Q: What is the target?

A: It is the bacterial flagellar assembly factor FliW 1, and the binder is a 91-residue helical minibinder. All structures and outcomes here are computed, and none has been tested experimentally.

Q: The target sequence is: MIFEVKSPILGFESVAKMKLEKIDDLFMKLYNAEGEVPHFTLVNPFLLREYEFDVPASIKILLDLSDAKNLLIANIMVIQQPIENSTINFLAPLIFNFDNLTMAQVVLDSTQYPLYSLNEPIGKYYDKEEAQKGEQAAPVRDSQKK

The starting design is: HEMSEEERERERNRRAKMLLKILYHRMKFIYKLSGGEDEEMKEIIEEAKEVLEDFDINSPKFKKLIKKIKEYSEENGAMFKEVLEEILELL

Predicted starting complex, target first:
């Protein structure tokens, strides 16, 4: 699905359209729809922790959120090895409005959200047993589960 | 042997719980965004929390909840379409 960028990801202000692809329930890919870069791995924060924030009025207007019905929240993850050291930016969530195919990055004030970090390791929240159950459903490793 | 019927049912149950958890948190987010005045959505959120505490895909509580969410979605412009369709495929 291709989204129009209404408020850019910091550092990538020239990117007008981005393609969102689901990997599984936890992870997604986001990449430039009109060029070769950037590429991002996104994570569903609601599977990792309690996660809430107030959406700034400017973003509500840009995404037309007044009667939004189909929204997705995701956070950028920087992949590291081993995977549990990958870092998640909980201070800069992405909002995708599926009703009008628009997206934005929201930058949160760290003084208002002292429990959120720019570079939180996924291993702090990652339940290996839960993830293994989800990975057993994925076709990547074992076709014999069929 | 491949996956037994019992193992398949356990995986189906785990998948449905995960999808309901995603839906629950999305509903909570939209409820907050809209000002917290939609009583029908509030009831659905509370029921989802209860179902998640002792989750069973085959329970009448879960099936009634999904029917209620489907009806709410249809009345409100096909809300949560992506996640709801995946849950319905498991039922």
């Amino acid at each position: 699905m291709i989204f129009e960028v209404k408020s850019p990801i910091l550092g990538f202000e020239s990117v007008a359209k981005m393609k969102l692809e689901k990997i599984d329930d936890l992870f997604m890919k986001l990449y430039n729809a009109e060029g070769e870069v950037p590429h991002f791995t996104l994570v569903n924060p609601f599977l990792l922790r309690e996660y809430e924030f107030d959406v700034p009025a400017s973003i509500k207007i840009l995404l037309d959120l007044s009667d939004a019905k189909n929204l997705l929240i995701a956070n950028i993850m920087v992949i590291q090895q081993p995977i549990e050291n990958s870092t998640i930016n909980f201070l800069a969530p992405l909002i995708f409005n599926f009703d009008n195919l628009t997206m934005a990055q929201v930058v949160l004030d760290s003084t208002q959200y002292p429990l959120y970090s720019l570079n939180e390791p996924i291993g702090k929240y990652y339940d290996k047993e839960e993830a293994q159950k989800g990975e057993q459903a994925a076709p990547v490793r074992d076709s014999q589960k069929k | 042997h491949e996956m037994s019927e019992e193992e398949r049912e356990r995986e189906r149950n785990r998948r449905a719980k995960m999808l309901l958890k995603i839906l629950y948190h999305r509903m909570k987010f939209i409820y907050k965004l809209s000002g917290g005045e939609d009583e029908e959505m509030k009831e659905i959120i509370e029921e989802a929390k209860e179902v998640l505490e002792d989750f069973d895909i085959n329970s009448p509580k879960f099936k009634k909840l999904i029917k209620k969410i489907k009806e709410y979605s249809e009345e409100n412009g096909a809300m949560f379409k992506e996640v709801l369709e995946e849950i319905l495929e498991l039922l």

Where do they meet?

A: The site combines a hydrophobic surface, including target F46, L47, F53, V55, L71 and I73, with acidic residues at E50, E52 and D54 and a loop carrying K69 and N70. The binder's first helix lies along the hydrophobic surface, while its loop before helix 4 meets the target loop.

Q: How does the binder mutant V83->I fare?

A: It is predicted to be advantageous and becomes the best design so far. Neither residue at this helix 4 position makes steady contact with the target, so contacts don't explain the gain. Isoleucine may improve the binder's own packing.

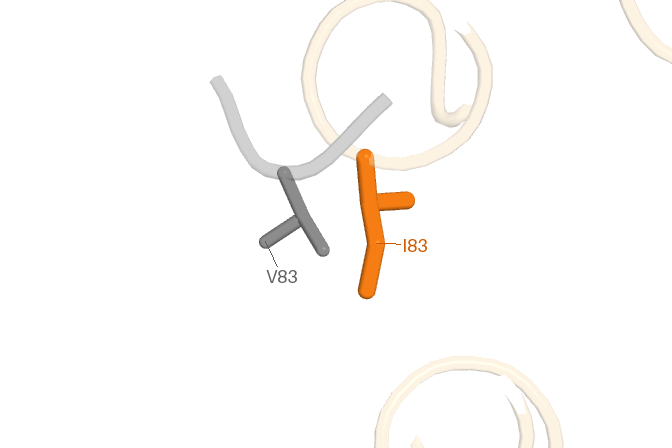
Binder edit V83->I, with no target residue close enough to draw; close-ups show old side chains gray, new ones orange and target residues blue. Throughout, dashed lines are the polar contacts of just the one model drawn; some don't hold up in repeat predictions, and the text doesn't count them.

Q: What does R14->I do on top of that?

A: This edit is also predicted to be advantageous, and it is kept. In helix 1, R14 sits near target K133, another positive charge, whereas isoleucine has no steady target contact. Removing that repulsion may help. Elsewhere, backbone hydrogen bonds appear from binder F80 to target K69 and from binder K81 to target N70.

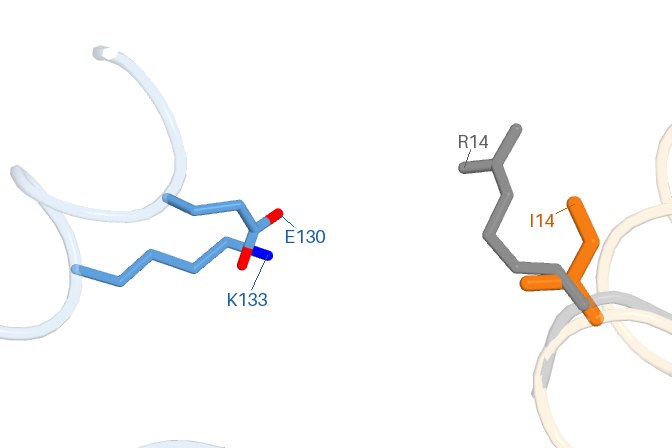
Binder edit R14->I, with target E130 and K133.

Q: What about M79->N?

A: The mutant is predicted to be severely damaging and is dropped. M79, in the loop before helix 4, rests against target K69, probably along the hydrocarbon part of the lysine. Short, polar asparagine may be a poor substitute, but the mutant has no reliable docked position from which to read contacts.

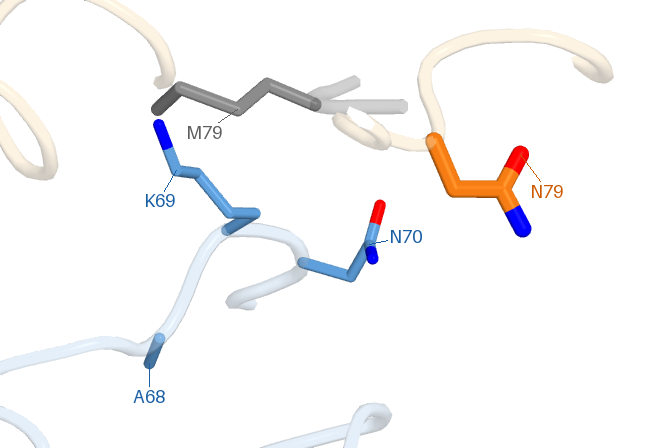
Binder edit M79->N, with target A68, K69 and N70.

Q: And K28->E?

A: Reversing this charge is predicted to be very damaging, so lysine stays. From helix 1, K28 forms salt bridges with target E50 and E52. The mutant cannot be placed on the target with confidence, plausibly because glutamate is repelled by those acids.

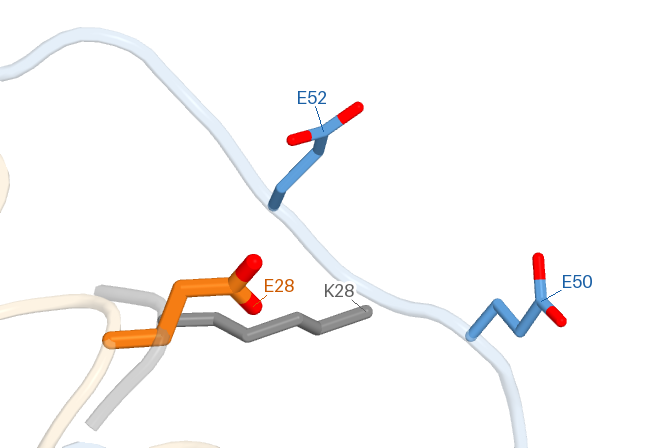
Binder edit K28->E, with target E50 and E52.

Q: What happens with E86->Y?

A: It is predicted to be strongly damaging and is rejected. E86, in helix 4, pairs with target K22, although it also lies near acidic target D25. Tyrosine only grazes K22, suggesting that the salt bridge is worth more than relief from D25. Binder R26 also loses contact with target F46, and the newly gained backbone bonds from binder F80 and K81 disappear.

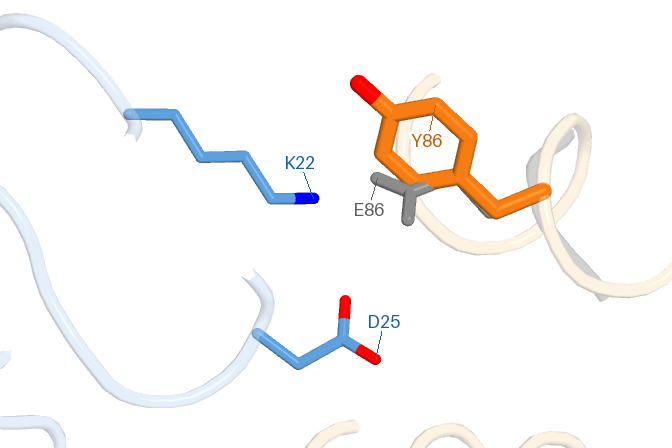
Binder edit E86->Y, with target K22 and D25.

Q: How does A78->V turn out?

A: Valine is predicted to be highly damaging, so A78 remains. The backbone of this loop alanine hydrogen-bonds to target N70, while valine makes no steady contact. Its branched side chain may distort the loop. Binder I30 gains contact with target K69, but binder F80 loses its backbone bond there, and binder R26 and K28 lose target F46 and E50, respectively.

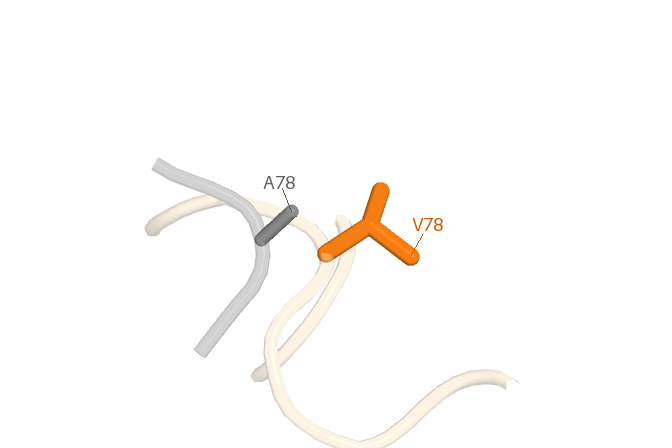
Binder edit A78->V, with no target residue near enough to show.

Q: What is the outcome for K81->S?

A: This mutant is predicted to be severely damaging and is set aside. K81, early in helix 4, bonds through its backbone to target N70. Serine loses that bond, and the contacts of binder F80 with target K69 and binder R26 with target F46 go too. Serine favors helices less than lysine does, which may unsettle the backbone here.

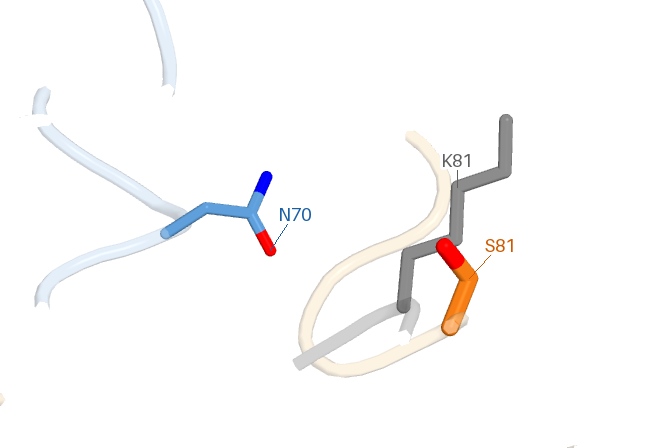
Binder edit K81->S, with target N70.

Q: What does M79->V do?

A: It is predicted to be very damaging and is not kept. Valine still lies against target K69, and binder I30 joins it, but the backbone bonds from binder F80 to target K69 and binder K81 to target N70 vanish. Hydrophobic contact alone apparently cannot hold the loop in place.

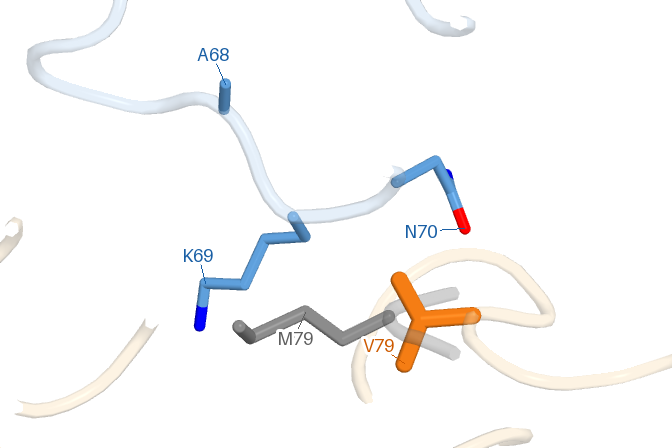
Binder edit M79->V, with target A68, K69 and N70.

Q: And G77->A?

A: The added methyl group is predicted to be strongly damaging, so glycine stays. G77 only brushes target K69, and alanine has no steady contact. Although binder I30 reaches K69, binder F80 and K81 lose their backbone bonds to the target loop. This turn may need a backbone shape that glycine adopts more easily.

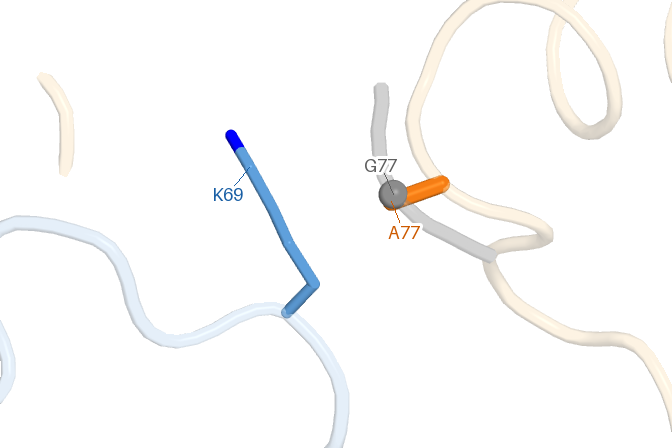
Binder edit G77->A, with target K69.

Q: How does L33->M compare?

A: It is predicted to be damaging and is dropped. L33, in helix 1, nestles against target V55, K60 and L65. Methionine keeps these and adds target L71, while binder F29, I30 and K32 gain contacts with target I95, L71 and F53, respectively. However, binder R26 loses target F46, and binder K28 loses target E50. The longer side chain may shift the helix, so added contacts need not mean a better fit.

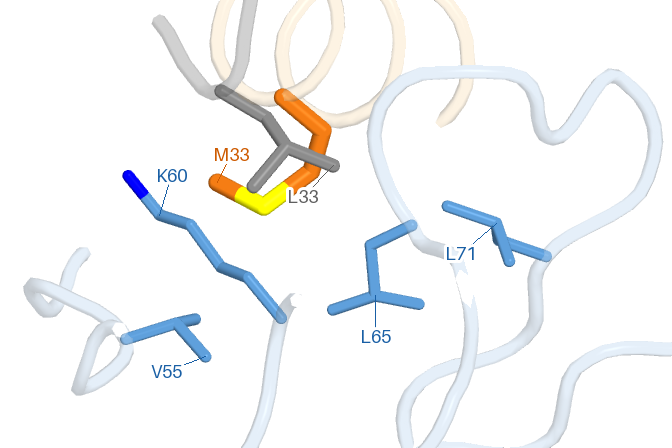
Binder edit L33->M, with target V55, K60, L65 and L71.

Q: What about M79->L?

A: Leucine is predicted to be severely damaging, and methionine is retained. The contact with target K69 survives, but binder F80 loses its backbone bonds to target K69 and N70, and binder R26 leaves target F46. Methionine's flexible, unbranched shape may be what lets the loops meet.

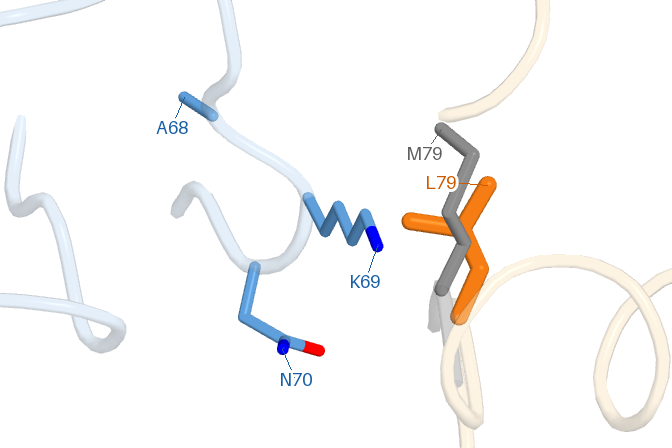
Binder edit M79->L, with target A68, K69 and N70.

Q: How does E82->D fare?

A: Shortening this helix 4 side chain is predicted to be damaging, so E82 stays. Its faint contact with target F98 disappears, as do the bonds from binder F80 to target K69 and binder K81 to target N70. The charge is unchanged, so aspartate's shorter reach or lower helix preference may be responsible.

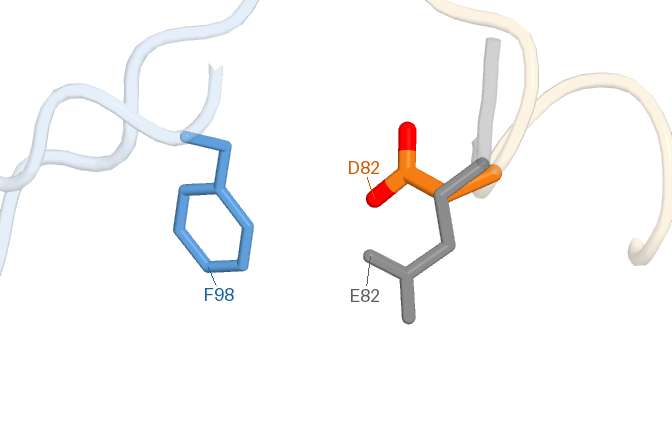
Binder edit E82->D, with target F98.

Q: And M18->A?

A: The mutant is predicted to be advantageous and becomes the best design so far, alongside V83->I and R14->I. M18, in helix 1, presses against target L47, which alanine hardly reaches. Reduced contact doesn't itself explain the gain, though a small, helix-favoring residue may let the helix settle more comfortably.

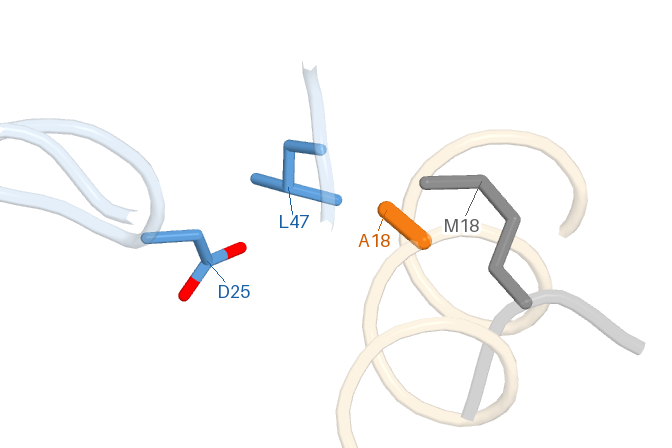
Binder edit M18->A, with target D25 and L47.

Q: What happens with K28->M?

A: It is predicted to be tolerated, with essentially no change, and is not carried forward. Methionine gives up the salt bridges to target E50 and E52 and makes no steady contact. Those bridges therefore seem dispensable, and the damage from K28->E more likely comes from introducing a negative charge.

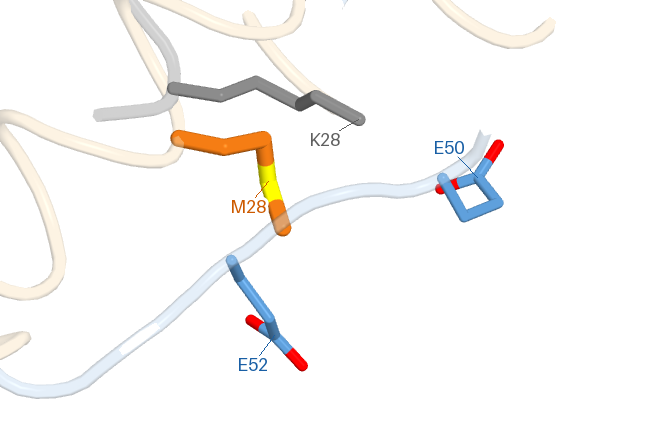
Binder edit K28->M, with target E50 and E52.

Q: What does L33->Q do?

A: Glutamine is predicted to be highly damaging and is rejected. It keeps contact with target V55 but loses target K60 and L65, and binder R26 loses target F46. This patch seems to prefer hydrophobic side chains, with leucine's shape fitting better than methionine's.

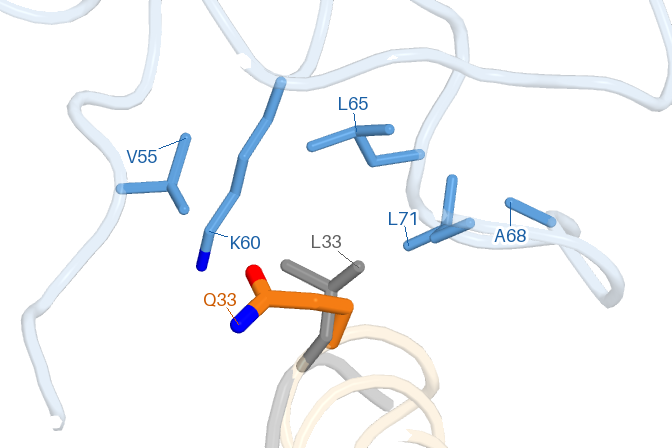
Binder edit L33->Q, with target V55, K60, L65, A68 and L71.

Q: What about M79->N now that A18 is present?

A: Again it is predicted to be severely damaging and is dropped. Asparagine lies against target N70 in place of K69. Binder F80 loses its backbone bonds to both, and binder I22 loses target N44. As with valine and leucine, replacing methionine appears to misalign the loop.

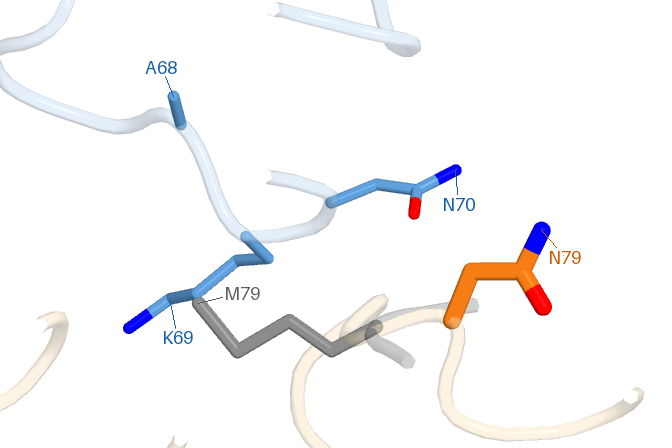
Binder edit M79->N, with target A68, K69 and N70.

Q: How does N76->Y turn out?

A: It is predicted to be very damaging, so N76 remains. At the end of helix 3, either residue just skims target K69. With tyrosine, however, binder M79 moves from target K69 to N70 and L71, and binder I22 loses target N44. The bulky ring may rearrange the adjoining loop.

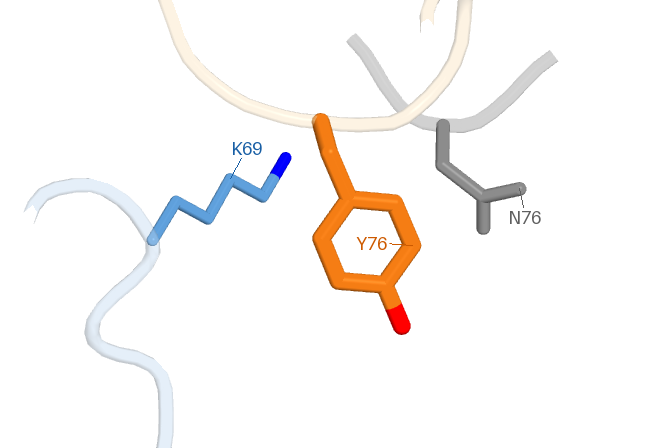
Binder edit N76->Y, with target K69 and the old binder overlaid on the new pose.

Q: Which design is best overall?

A: The one combining V83->I, R14->I and M18->A. Together these edits are predicted to be strongly advantageous over the start, and the interface is modelled with confidence.

Its sequence is: HEMSEEERERERNIRAKALLKILYHRMKFIYKLSGGEDEEMKEIIEEAKEVLEDFDINSPKFKKLIKKIKEYSEENGAMFKEILEEILELL

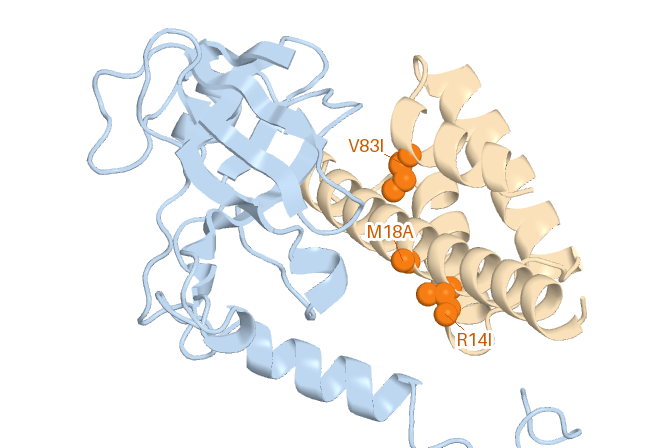
The final complex, with the target pale blue, the binder pale orange and side chains that differ from the start as orange spheres.

Q: What does this target want from a binder?

A: The predictions favor a helix presenting hydrophobic side chains, with leucine at binder position 33 against target V55, K60 and L65. Binder F29 covers target F53, V55, L71 and I73, binder K21, I22, H25 and R26 line the target's F46 and L47 patch, and binder K32 pairs with target D54, though no edit tests these positions directly.

They also favor a precisely shaped binder loop. N76, G77, A78, M79, K81 and E82 all outperform their tested replacements, probably by keeping the binder's backbone bonded to target K69 and N70.

Elsewhere on the binder, the predictions prefer glutamate at 86 facing target K22, lysine or methionine at 28, small alanine at 18 and isoleucine at 14 and 83. They disfavor an acid facing target E50 and E52, a polar residue at 33, added bulk at 76 to 78 and shorter substitutes for M79.